Scientist: The target is LmbU from Streptomyces: MVDSSSWCLGDWLVYGQEEFSDRYLRAIEACGLDYQTLRNYAWVARKFELSRRRETLSFQHHAEVSSLPPCEQDKWLDLADEFNWSRNELRRNIRSHRQRDGKSEPPEDCLPKLSAPAERVQRWRKAAELSGDKFEQWVLRALDEAALASLPG

The starting design is a 90-residue minibinder: SEADAGLSPEEKKEKAKKLKKLDKRLIKFIVKNYKKLKKRRPGISKKRLKKKLKIARMGRLIVLALFRVFGEDEERLFSFFKKHVKEVFS

Predicted structure:
């Protein structure tokens, strides 16, 4: 069972900054507390709302992926959970993958998981094939076209 | 401190009394929630309890500094503190 105390500290620091703004940070300094260490807890807590926090993984696992986009955070945390990676193993795997990728992308957000009857999905896959697209690209284009038709201008 | 600028000796003495009273309130609330957690989870490790107490005491220090240095409202501070302590010992 992973101890939640680091999360509570991070959340409380976030709440305090929202409630008291700059005075909260100045109060921390007045107490002689290590501002840099406390700031790191707040950073990680800010990146992971309660629903995205993995109870099976440590606070440090989440810290390792905290600079990544949310969908990548979720993918790496899923892998760490599936393969029971330590925090250090997670870090090493991220580094290996980065060396192969080369460049950063624009910010991304993840689509929800969707279920549909198999015959509908098969029709969509066939349409993508006829268009010469990979299925995922075909889906994204279809959504873009629907949004364009729906949005003003 | 910025909150002390222009205060008479009597006002400084009254502020010091309020600070001590606030601190006693904070400690009492920490102890209350600590006891509730121990009763709810009698098998909880001493190491985990000590860590929770450390975090709660850190929050106490920050709240006292907000009052002492910036003159923040006591009831606002205590309301904010209660939320923190309840989460720590949840």

How does it sit?

Colleague: Every structure and binding verdict here comes from computation, not experiment. The binder's second helix lays I55, M58, I62 and L66 along a largely hydrophobic target surface that includes L9, W12, F20 and L33. Its third helix sets F80 and H84 against target W12, while binder E2, E72 and R76 form salt bridges with target R26, R23 and E19, respectively. Each round modifies the template, meaning the best design so far.

Scientist: What does L61A do to binding?

Colleague: Predicted binding holds steady, so the template stays. Alanine on the second helix still touches target C31, suggesting that leucine's extra bulk adds little.

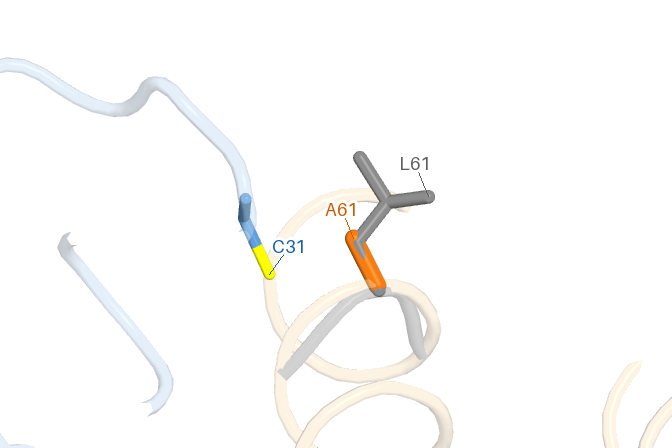
L61A beside target C31, with the old side chain gray, the new one orange and the target blue. Here and below, any dashes link polar atoms that lie close in one sampled model; some don't hold up in repeat predictions, and the text doesn't count them.

Scientist: Is H84W likely to strengthen binding?

Colleague: No, it is probably neutral. Tryptophan keeps histidine's packing against target W12 but loses the hydrogen bond to it, while binder K51 gains contact with target D3. The larger ring may offset the lost bond.

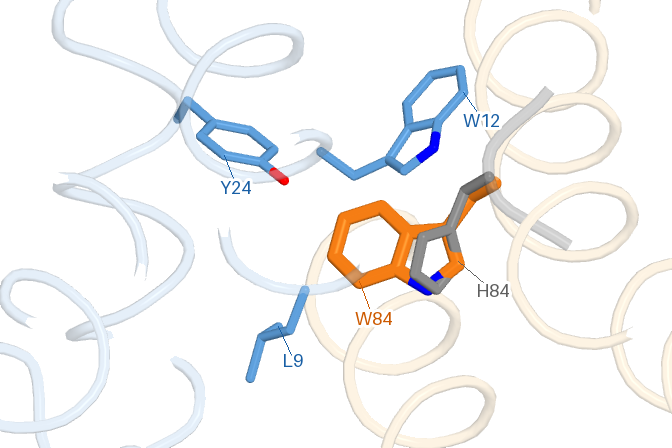
H84W with target L9, W12 and Y24.

Scientist: Where does M58Q stand relative to the template?

Colleague: Behind it in predicted binding. Methionine reaches target L33 and L38, whereas glutamine reaches only L33. A polar amide probably suits these leucines poorly.

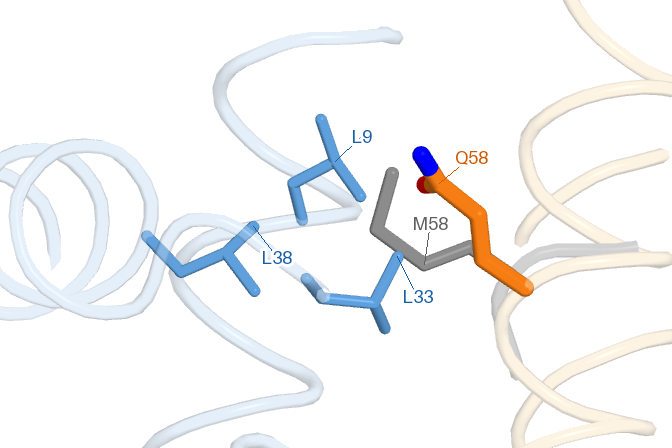
M58Q with target L9, L33 and L38.

Scientist: Is E72W likely to make the binder stickier?

Colleague: No, binding is likely unchanged. This loop residue stays against target F20 but gives up its salt bridge to target R23. Other contacts shift both ways, and the bridge appears dispensable.

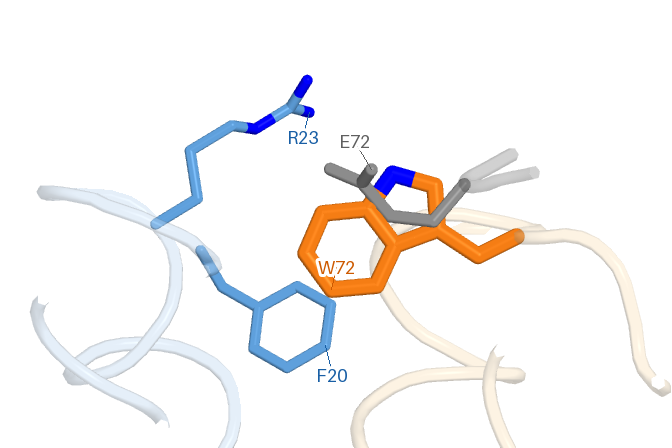
E72W with target F20 and R23.

Scientist: Give a verdict on V88D: tighter, looser or the same?

Colleague: The same, as modelled. Valine on the third helix only grazes target C8. Aspartate makes fuller contact, but its charge gains no partner.

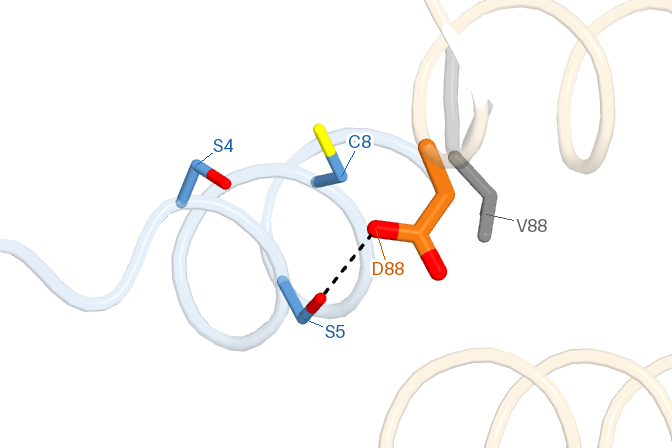
V88D with target S4, S5 and C8.

Scientist: What does L61A/V69I/H84F do to binding?

Colleague: It strengthens predicted binding and becomes the template. Binder F84 loses histidine's hydrogen bond but nestles against target C8 and L9 as well as W12. Binder A61 touches target C31 and L33, position 69 remains marginal, and binder K83 leaves target Y15. Broader nonpolar packing at 84 is a plausible cause, but no variant isolates it.

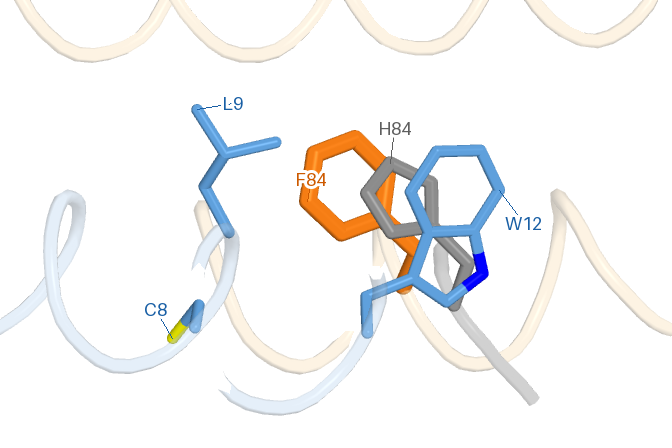
H84F with target C8, L9 and W12.

Scientist: Is F81M likely to strengthen binding?

Colleague: No, it probably weakens it. Methionine on the third helix meets target W12 more fully than phenylalanine does, yet W12 loses its packing with binder I62 and its backbone hydrogen bond with binder F80. The ring may hold those neighbours in place.

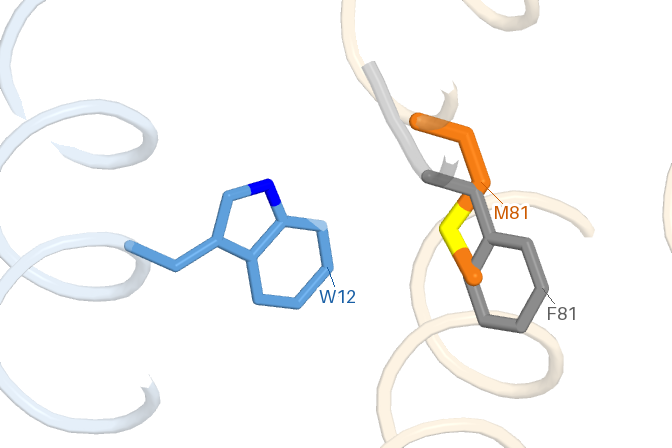
F81M beside target W12.

Scientist: Where does E2K/A65Q/I69L stand?

Colleague: Behind the template, by prediction. Reversing the charge at loop position 2 removes the salt bridge to target R26. On the second helix, Q65 adds target A30 to alanine's contacts with A27 and C31, while position 69 still only skims the surface. The lost bridge or crowding at 65 could be responsible.

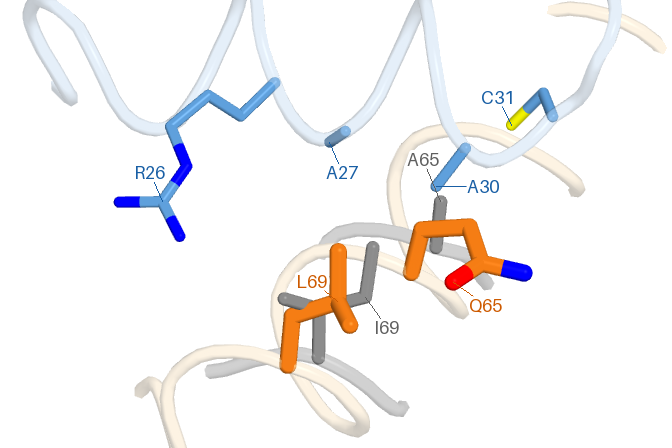
A65Q and I69L with target R26, A27, A30 and C31.

Scientist: Is K51I likely to make the binder stickier?

Colleague: No, likely less sticky. In the template, this second-helix lysine hydrogen-bonds to target S6. Isoleucine cannot, and merely brushes target S5. Binder K52 also loses its salt bridge to target D3, and contacts with target W12 thin out, so the lysine may anchor this end.

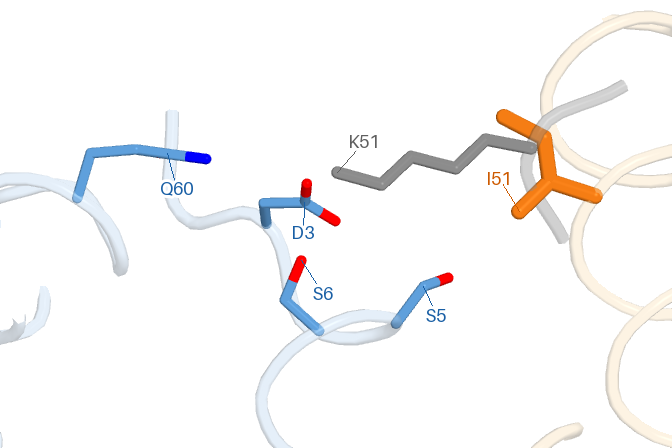
K51I with target D3, S5, S6 and Q60.

Scientist: Is V63S tighter, looser or the same?

Colleague: Looser, as computed. Valine on the second helix rests against target W12, while serine makes no lasting contact. Contacts with target D3 and L9 also go. A small hydroxyl group is probably poor cover for the broad indole ring.

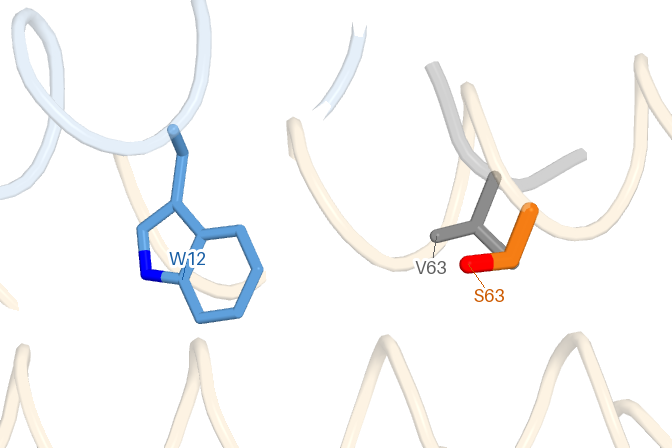
V63S beside target W12.

Scientist: What does I55L/A61R/E72D do to binding?

Colleague: It is predicted to weaken it. Binder L55 keeps target S5 but loses L9. Binder R61 trades packing against target C31 and L33 for a hydrogen bond to the C31 backbone, and D72 retains glutamate's contacts. Binder K51 and K52 lose their polar links to the target. No single substitution can be blamed.

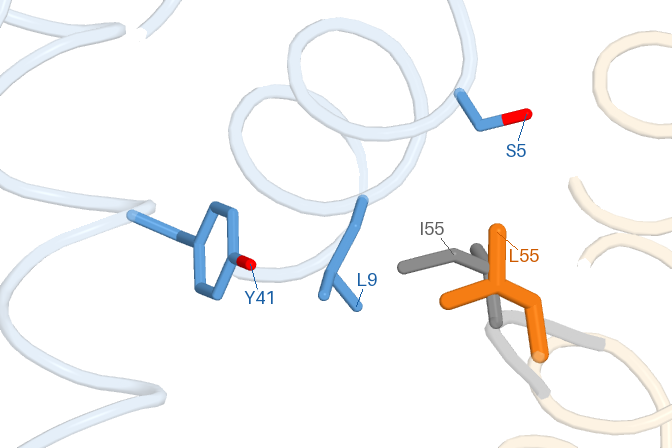
I55L with target S5, L9 and Y41.

Scientist: Is I55L/F70Y/E72D likely to strengthen binding?

Colleague: No, it probably weakens it greatly. All three positions keep their partners, with Y70 on the second helix lying against target R23 and R26. Binder K51 leaves target S6 and replaces binder K52 in the bridge to target D3. These modest shifts do not explain so large a drop.

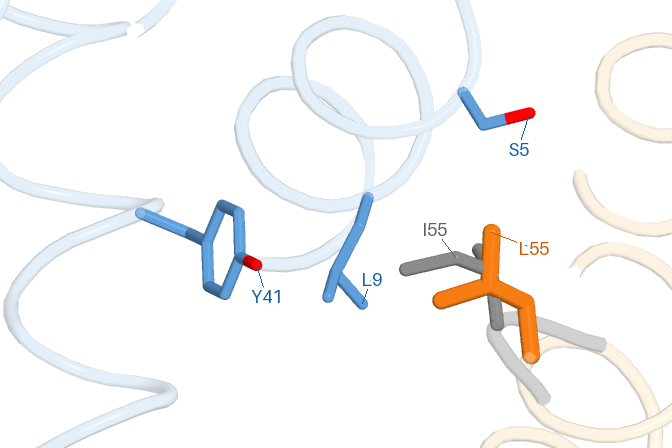
I55L with target S5, L9 and Y41.

Scientist: Where does I62V stand against the template?

Colleague: Behind it in modelled binding, although valine keeps target W12 and adds Y24 and I28. Binder M58 loses target L9, and binder K51 again leaves target S6 to take over the D3 bridge. The shorter side chain may make the helix settle less favorably.

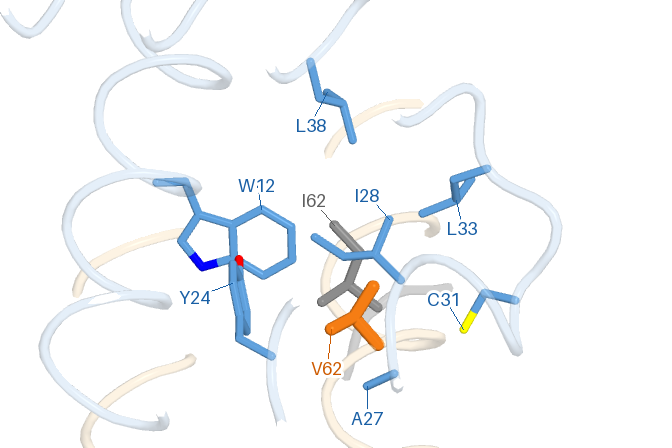
I62V with target W12, Y24, A27, I28, C31, L33 and L38.

Scientist: Is M58L likely to make the binder stickier?

Colleague: No, likely less sticky. Methionine presses against target L9, L33 and L38, whereas leucine hardly reaches the first two. Together with the glutamine result, this suggests the site needs both length and nonpolar character.

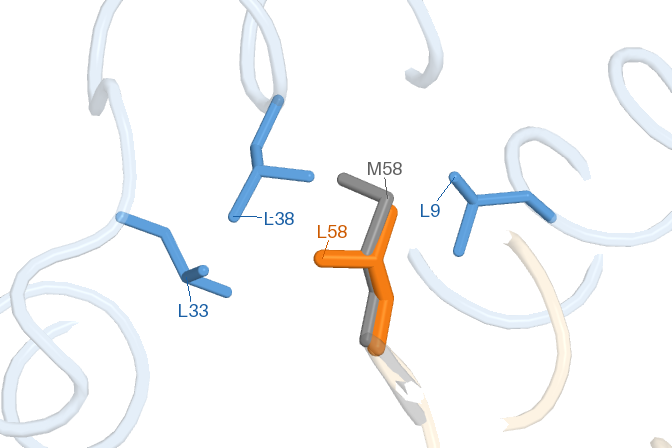
M58L with target L9, L33 and L38.

Scientist: What is the verdict on I69D?

Colleague: About the same predicted binding. Isoleucine skims target R26, A27 and A30, and aspartate only A30, while binder F70 picks up A27. Position 69 seems peripheral enough to tolerate a charge.

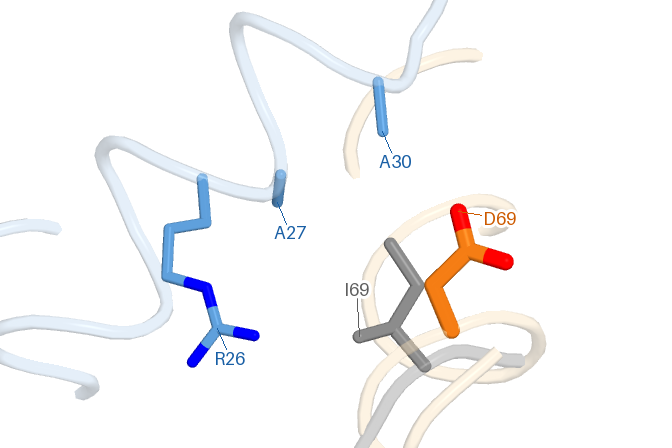
I69D with target R26, A27 and A30.

Scientist: What does E72D alone do to binding?

Colleague: It strengthens predicted binding and becomes the template. The shorter side chain lets go of target F20 and R23, while binder M58 gains target Y41 and binder I62 gains target L38. Releasing the loop may let the second helix seat better. In both earlier combinations D72 stays attached, so its effect may depend on the accompanying substitutions.

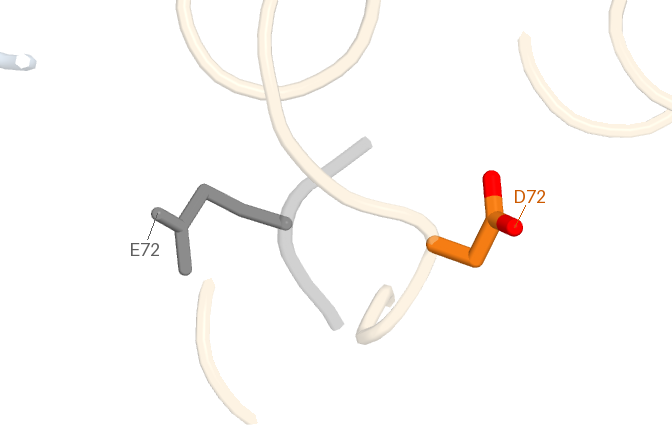
E72D with the old binder laid onto the new pose and no target residue close enough to draw.

Scientist: Which design is best overall?

Colleague: The one carrying L61A/V69I/E72D/H84F, with a confidently modelled interface and far better predicted binding than the start: SEADAGLSPEEKKEKAKKLKKLDKRLIKFIVKNYKKLKKRRPGISKKRLKKKLKIARMGRAIVLALFRIFGDDEERLFSFFKKFVKEVFS

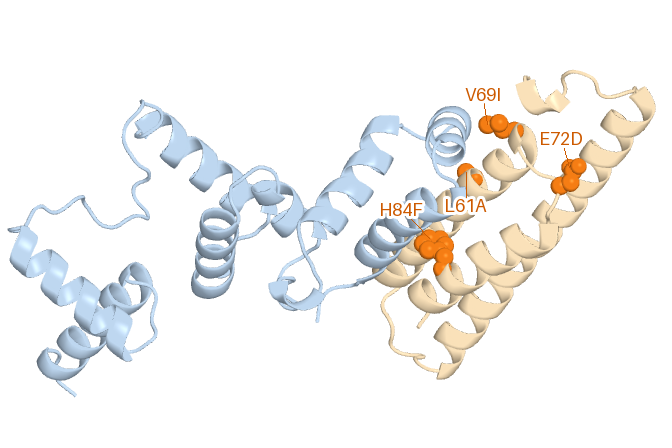
The final complex, with the target pale blue, the binder pale orange and side chains that differ from the start as orange spheres.

Scientist: What does this target want from a binder?

Colleague: The predictions favor nonpolar cover around target W12, supplied by binder I62, V63, F80 and F84, with F81 apparently in support. They favor long, flexible methionine at binder position 58 for the target's leucines, and a hydrogen-bonding lysine at 51 for target S6. Binder L66 and L77 cover target F20, though neither is varied. At the edges, the favored design has a short aspartate at 72 and keeps salt bridges to target D3, E19 and R26, while positions 69 and 88 appear tolerant.

The predictions disfavor glutamine or leucine at 58, isoleucine at 51, valine at 62, serine at 63 and methionine at 81. Even a conservative substitution that gains contacts locally can cost others across the interface.